Researcher: The target is a cyclic nucleotide-binding domain-containing protein from Nitrososphaerota, possibly just one domain of it. Its sequence is: MGEIGEVMHLARSGRLIVKLSSEARPGEILVDASGKRVGKIAELIGPVKAPYASVIPMTDRTAKLVGAKVFSAGMAKPARRQRR

The binder is an antibody Fv, which starts as: VH: QVQLTESGPGLVAPSQSLSITCTVSGFDLKGVVVHWVRQPPGKGLEWLVVIFTGEDTEYNSALKSRLSISKDNSKSQVFLKMNSLQTDDTAMYYCAREFDDDYWGQGTTLTVSS VL: DIELTQSPATLSVTPGDSVSLSCRASQSVLNGLHWYQQKSHESPRLLIKYTDELDSGIPSRFSGSGSGTDFTLSINSVETEDFGMYFCQQSGVVEMTFGGGTKLEIK

Predicted complex (target, then binder):
Amino acid sequence: MGEIGEVMHLARSGRLIVKLSSEARPGEILVDASGKRVGKIAELIGPVKAPYASVIPMTDRTAKLVGAKVFSAGMAKPARRQRR
Amino acid sequence: QVQLTESGPGLVAPSQSLSITCTVSGFDLKGVVVHWVRQPPGKGLEWLVVIFTGEDTEYNSALKSRLSISKDNSKSQVFLKMNSLQTDDTAMYYCAREFDDDYWGQGTTLTVSS
Amino acid sequence: DIELTQSPATLSVTPGDSVSLSCRASQSVLNGLHWYQQKSHESPRLLIKYTDELDSGIPSRFSGSGSGTDFTLSINSVETEDFGMYFCQQSGVVEMTFGGGTKLEIK
Repeated sequence: MGEIGEVMHLARSGRLIVKLSSEARPGEILVDASGKRVGKIAELIGPVKAPYASVIPMTDRTAKLVGAKVFSAGMAKPARRQRR
Repeated sequence: QVQLTESGPGLVAPSQSLSITCTVSGFDLKGVVVHWVRQPPGKGLEWLVVIFTGEDTEYNSALKSRLSISKDNSKSQVFLKMNSLQTDDTAMYYCAREFDDDYWGQGTTLTVSS
Repeated sequence: DIELTQSPATLSVTPGDSVSLSCRASQSVLNGLHWYQQKSHESPRLLIKYTDELDSGIPSRFSGSGSGTDFTLSINSVETEDFGMYFCQQSGVVEMTFGGGTKLEIK
């Protein structure tokens, strides 16, 4: 598992805002340190050199995730417009 | 007490549309993720669609052209619509809350028959 | 899509026997594999989440193991209330897939 970043807060939209420490792509599935599902990256936002991800939560326990590190599951397919 | 209850038409003719409602209680629908899953008689479970907390959705790709999901947070209701029904859409239809703290409804039977 | 293959399709056992049910994923789901029990005319009931975590209220005779692509549900000393269907389900991607199920029946 590769560390992607840290959950900063829950936005009013219901999205988790993750400060990125590694390269990440829309559509990527994120997990917590124990491998439990956190959410799916919807979009990248913020400055090019210090980006954030807006993450669609896939768990009801979003308040407990604030301050948590998140990791790549390695299973997500890229968004339909993304190529590697 | 957390509860999900499906309600639907029971019997529908082929080529018609299905509308099923999931009514939830004991939690705020706005803050949770809800799935629809079906089970044909004597068969396994097939995931249909999910609606997330912010109303983003994802559909089973094989069924996407015939499905739509929406919700009304103020009424605590999630709505599933499926078009162009055929007899092999006959199944028990469940709504279920996200699987970390899973709660499933009792299900509602749909029979597609002439 | 991730396929989950359960085996065997049917297990016929006597109460008191110990059994293992297999679930194999077509690609790695890390530890994101969950087990459900379903009795006739009932909704699925979560038994084990994330490979080996018993859900609240589940008897300790149930246990899970595995990783990646190969997972096992074990029932130590089957009781009469344990007969029914068992499904695995993966959460490694947004699209949930379920295994075809294993029927646990009385011999």

What is the site like?

Modeller: It spans strands and loops. The target's I56 and M58 form a hydrophobic patch, with basic R15, K36, R37 and K40 and acidic D60 also in the site. Numbering runs sequentially along each chain, rather than by an antibody scheme. Every structure and change in binding here is a prediction, not a measurement.

Researcher: Heavy F52, in CDR-H2, packs against the target's I56 and M58. Does F to N at position 52 improve affinity?

Modeller: No, predicted affinity drops sharply, and the variant has no reliable pose. Small, polar asparagine is probably a poor replacement for a ring covering hydrophobic side chains. The starting design remains the parent, the one each edit builds on.

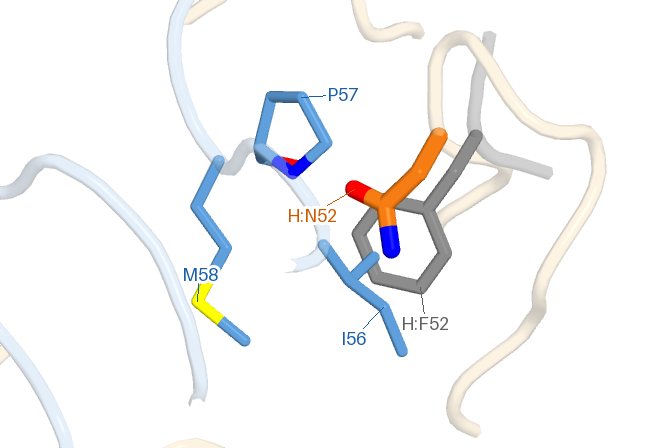
Heavy F to N at position 52, with the old side chain in gray, the new one in orange and the target's I56, P57 and M58 in blue. Only one of the repeated predictions is pictured each time, with dashes for its possible hydrogen bonds; the text follows the consensus of the predictions, so the two can differ.

Researcher: Heavy D56, in the same loop, forms a salt bridge with the target's R15 and rests against I56. Imagine a variant differing only by D to W at position 56. How does it compare?

Modeller: Its predicted affinity is lower than the parent's. The pose is too uncertain to read contacts from, but tryptophan cannot supply the negative charge that pairs with R15.

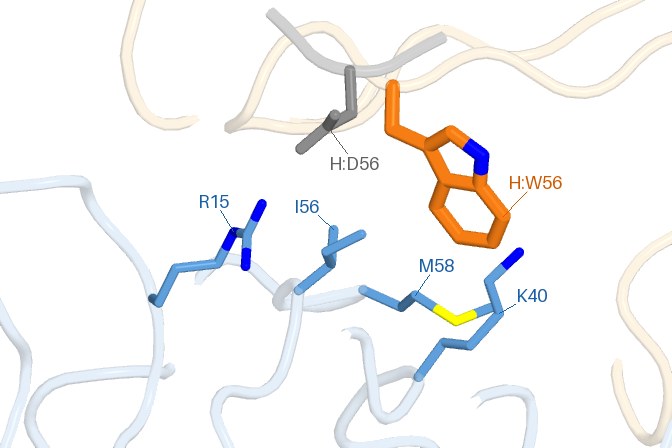
Heavy D to W at position 56, with the target's R15, K40, I56 and M58.

Researcher: Light S91, in CDR-L3, lies against the target's R37. If I introduce S to D at position 91, does binding go down?

Modeller: No, it holds steady in the prediction. Aspartate keeps the packing and adds a salt bridge and a backbone hydrogen bond to R37. However, light N31 and Y50 lose their hydrogen bonds to the target's backbone at S34 and R37, so gains and losses may cancel. The parent stays.

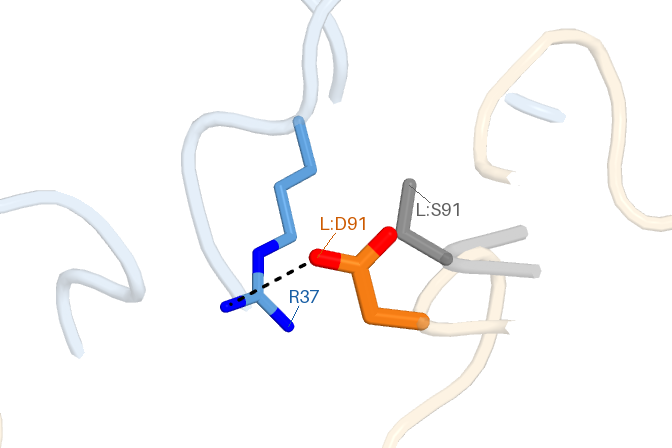
Light S to D at position 91, with the target's R37.

Researcher: Next door, light G92 only grazes the target's I29. Does G to Y at position 92 make a better or a worse binder?

Modeller: Neither; predicted binding stays comparable, so the edit is left behind. Tyrosine packs against the target's A73 and hydrogen-bonds to its backbone, while heavy V32 loses touch with D60. There seems to be room for a ring, but little net benefit.

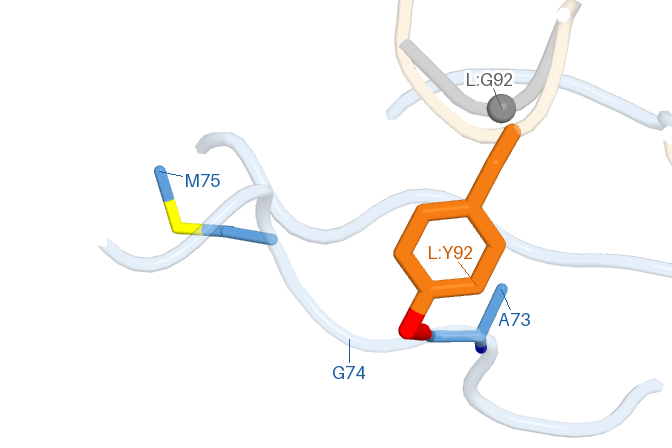
Light G to Y at position 92, with the target's A73, G74 and M75.

Researcher: Heavy R97, at the base of CDR-H3, makes a salt bridge with the target's D60. Does R to S at position 97 raise affinity?

Modeller: No, computed affinity falls, and no dependable pose emerges. Serine is short and neutral, so the lost charge pair may be responsible, though arginine could also be supporting the loop's shape.

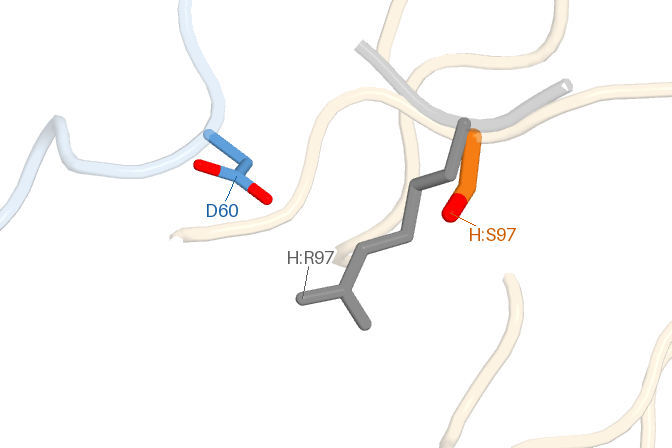
Heavy R to S at position 97, with the target's D60.

Researcher: Heavy V32, in CDR-H1, also leans on D60. Suppose the only edit is V to S at position 32. How does that compare with the parent?

Modeller: Predicted affinity is roughly unchanged, and the parent keeps valine. Serine makes no lasting contact with the target, which suggests that valine's packing against the charged aspartate contributes little.

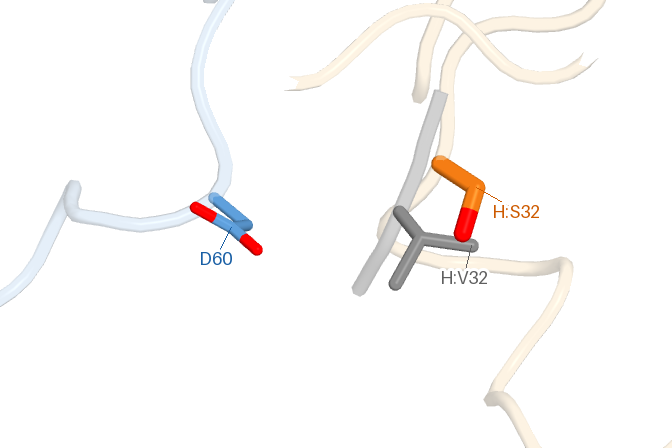
Heavy V to S at position 32, with the target's D60.

Researcher: Heavy E58, in CDR-H2, forms a salt bridge with the target's K40. If I put in E to W at position 58, does binding go down?

Modeller: Yes, predicted binding drops steeply, and the variant cannot be placed with confidence. The likely cause is that K40 loses its negative partner, perhaps compounded by the bulk of the ring.

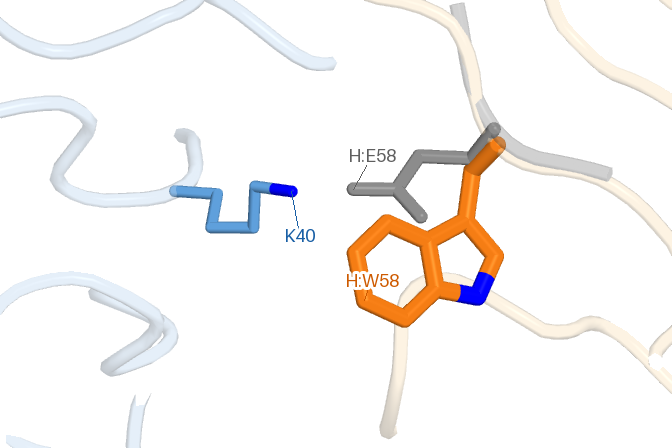
Heavy E to W at position 58, with the variant laid onto the parent's pose beside the target's K40.

Researcher: Light V93, in CDR-L3, makes a backbone hydrogen bond to the target's R37. Is the binder better or worse with V to G at position 93?

Modeller: A better binder, by prediction, and this variant becomes the parent. Glycine only brushes the target's I29, R37 and M58. The hydrogen bond goes, as does heavy V32's contact with D60, so the contacts don't explain the gain. Possibly glycine lets the loop settle with less strain.

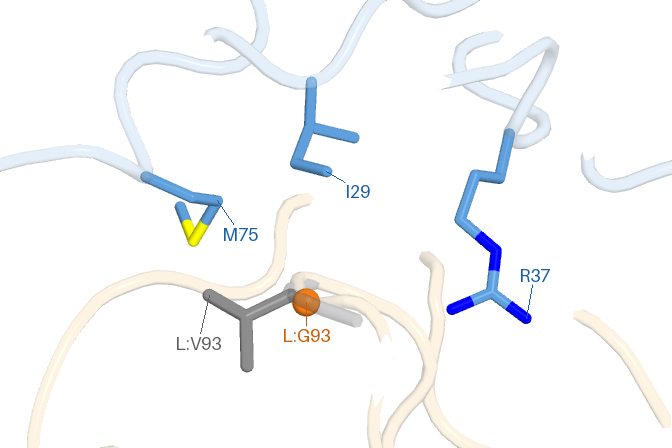
Light V to G at position 93, with the target's I29, R37 and M75.

Researcher: Heavy G54, in CDR-H2, just skims the target's S13. Does G to L at position 54 improve on this parent?

Modeller: No, modelled affinity drops. Leucine packs against the target's P57, but the pose shifts. Heavy K64 now meets A79, and light L30 and N31 meet G35 and S34. Meanwhile heavy F52 leaves I56, and the salt bridges from heavy D56 to R15 and heavy E98 to R37 break. Making room for leucine seems to cost more than the new packing repays.

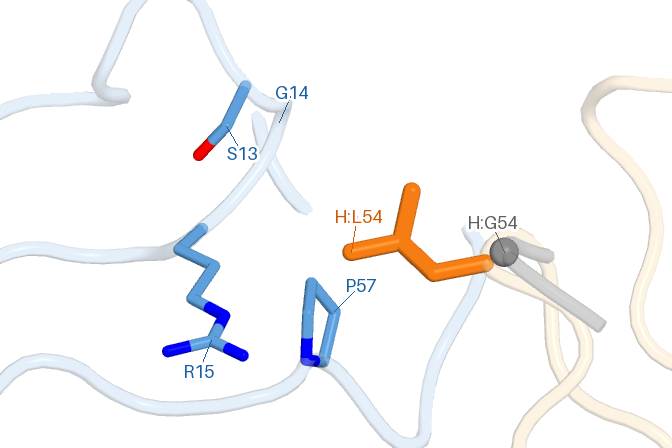
Heavy G to L at position 54, with the old binder laid onto the new pose near the target's S13, G14, R15 and P57.

Researcher: Return to heavy D56, with its bridge to R15 and its packing on I56. How does a variant with D to M at position 56 compare?

Modeller: It has lower predicted affinity than the parent. Methionine lies against the target's K40, I56 and M58 in a different pose, without the bridge. Both it and tryptophan remove the charge and fare worse, which suggests that hydrophobic bulk cannot replace the pairing with R15.

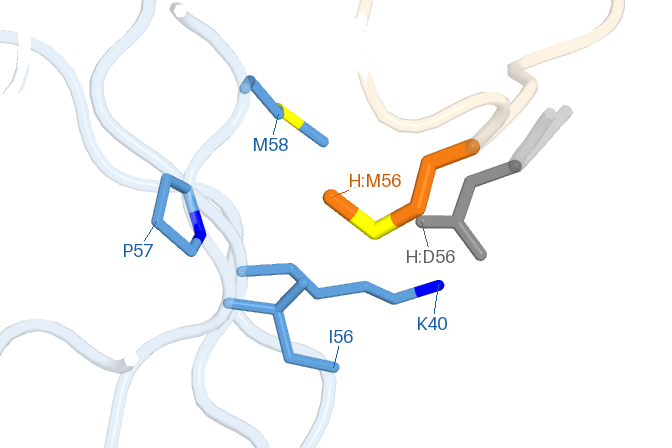
Heavy D to M at position 56, with the old binder laid onto the new pose near the target's K40, I56, P57 and M58.

Researcher: Light D55, in CDR-L2, has no consistent contact with the target. With D to E at position 55, does binding go down?

Modeller: No, it is predicted to hold steady, and the parent stays. Glutamate makes no stable contact either. Keeping the charge and adding one carbon away from the target presumably changes little.

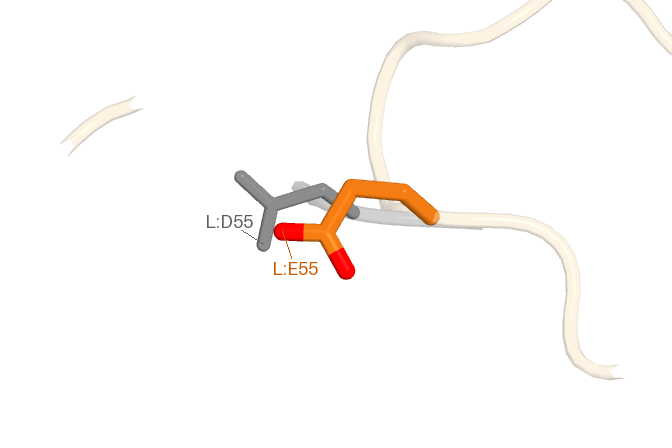
Light D to E at position 55, with no target residue close enough to be drawn.

Researcher: Back to heavy F52, lying over I56 and M58. Does F to W at position 52 give a better or a worse binder?

Modeller: A better one, as predicted, so it becomes the parent, with light G93 retained. Tryptophan keeps I56 and M58 and also reaches the target's R37, while heavy T53 comes to rest against D60. The broader ring probably covers the patch more fully, and aromatic faces generally sit well against arginine.

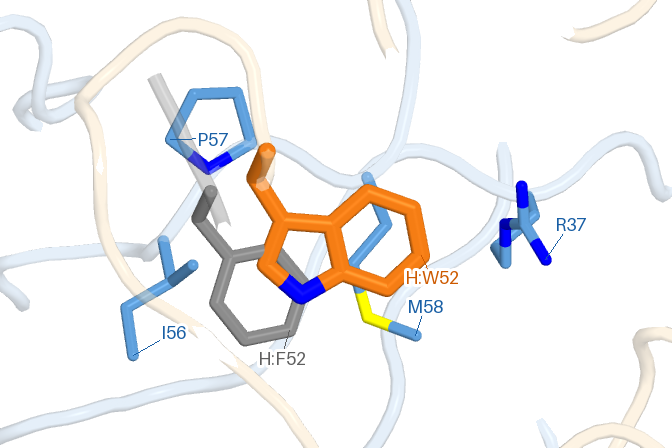
Heavy F to W at position 52, with the target's R37, I56, P57 and M58.

Researcher: In this parent, light S91 makes only glancing contact with R37. Does S to R at position 91 improve affinity?

Modeller: No, predicted affinity declines. The variant gains a backbone hydrogen bond to R37 but puts a positive charge close to that positive side chain. Repulsion is a plausible reason, since negative aspartate is tolerated here, albeit in an earlier parent.

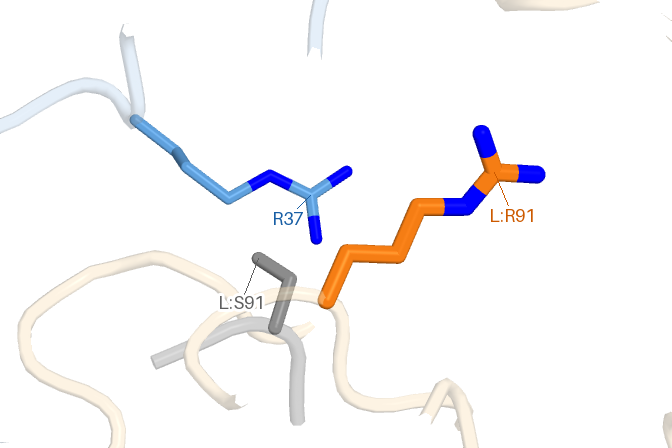
Light S to R at position 91, with the target's R37.

Researcher: Heavy V33, in CDR-H1, touches the target's M58 in the starting design and D60 in this parent. Imagine only V to I at position 33. How does affinity compare?

Modeller: It is predicted to be higher, and this variant takes over as parent. Isoleucine packs against the target's T59 instead. It keeps valine's branched shape and adds a carbon, which may fit more snugly against this loop.

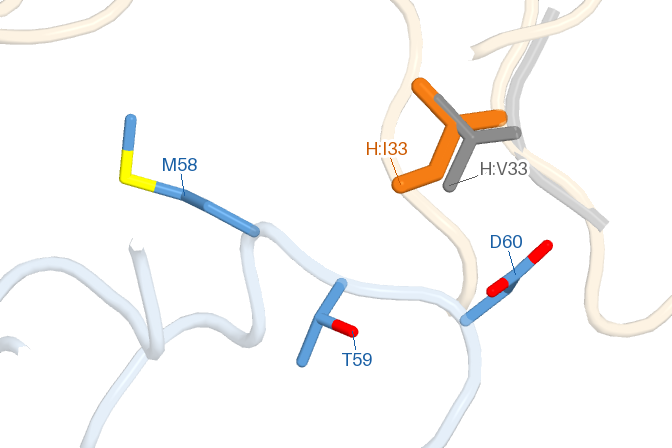
Heavy V to I at position 33, with the target's M58, T59 and D60.

Researcher: Heavy W52 sits against R37, I56 and M58. If I introduce W to Y at position 52, does binding go down?

Modeller: Yes, it drops in the prediction. Tyrosine holds I56 and M58 but loses R37. Elsewhere, heavy I33 gains M58, heavy R97 regains a bridge to D60 that the parent lacks, heavy D101 pairs with R61, and heavy D100 is no longer near the like charge of D60. Those favorable-looking changes don't make up the difference, which suggests that tryptophan's wider reach matters more.

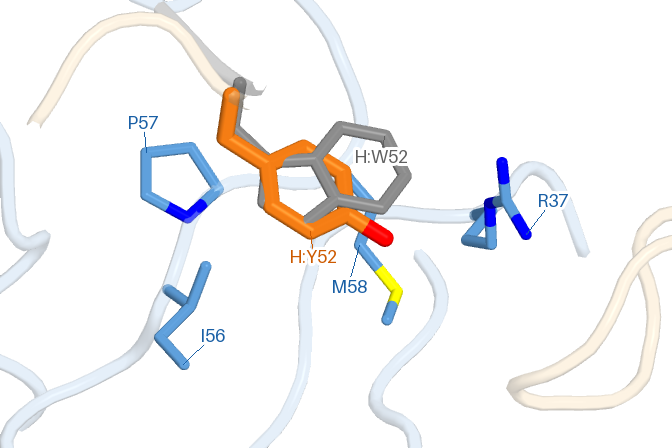
Heavy W to Y at position 52, with the target's R37, I56, P57 and M58.

Researcher: Light E95, in CDR-L3, keeps no regular contact with the target. Does E to Y at position 95 make the binder better or worse?

Modeller: Worse, by prediction, so the parent stays. Tyrosine has no lasting contact either, leaving the result unexplained by contacts. An effect on loop shape, or less attraction to a largely basic site, is possible.

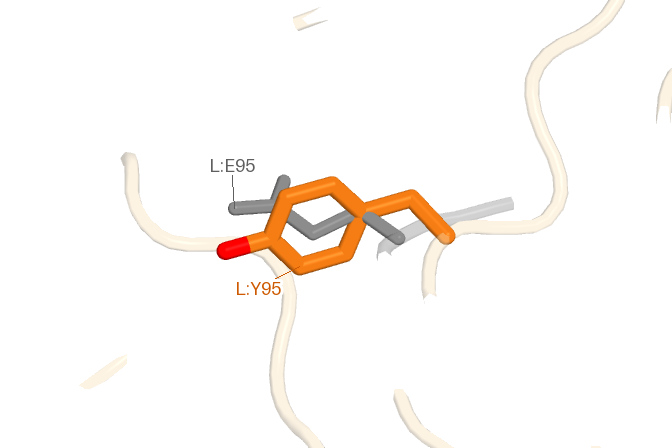
Light E to Y at position 95, with no target residue close enough to be drawn.

Researcher: Which design is best overall?

Modeller: The one with light V to G at position 93, heavy F to W at position 52 and heavy V to I at position 33. It is predicted to bind far better than the starting design, with a confidently modelled interface. Its sequence is: VH: QVQLTESGPGLVAPSQSLSITCTVSGFDLKGVIVHWVRQPPGKGLEWLVVIWTGEDTEYNSALKSRLSISKDNSKSQVFLKMNSLQTDDTAMYYCAREFDDDYWGQGTTLTVSS VL: DIELTQSPATLSVTPGDSVSLSCRASQSVLNGLHWYQQKSHESPRLLIKYTDELDSGIPSRFSGSGSGTDFTLSINSVETEDFGMYFCQQSGGVEMTFGGGTKLEIK

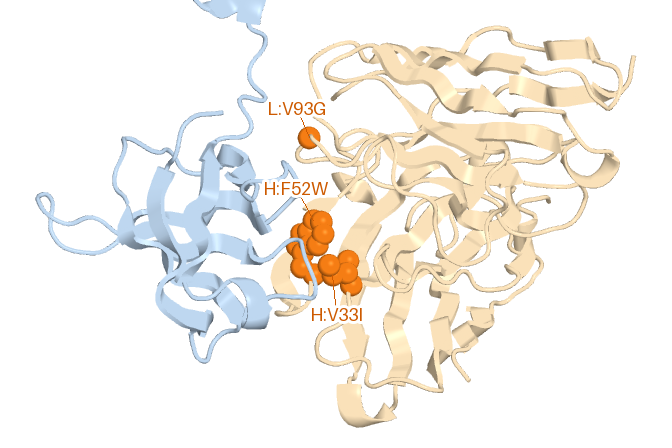
The whole final complex, with the target in pale blue, the binder in pale orange and the side chains that differ from the start as orange spheres.

Researcher: What does this target want from a binder?

Modeller: The predictions favor a broad aromatic at heavy 52, ideally tryptophan, spanning the target's I56, M58 and R37. They favor acids at heavy 56 and 58 to pair with R15 and K40, isoleucine at heavy 33 against T59, and glycine at heavy 54 and light 93. Arginine at heavy 97 is preferred to serine, although its bridge to D60 is absent from the final model.

Heavy E98 and light E53 also pair with R37 and K36, light N31 and Y50 hydrogen-bond to the target's backbone, and light L30 and V94 supply hydrophobic packing, but no variant tests these positions.

The predictions argue against a small polar residue at heavy 52, hydrophobic replacements for the acids at heavy 56 and 58, bulk at heavy 54, a positive charge at light 91 beside R37, and tyrosine at light 95.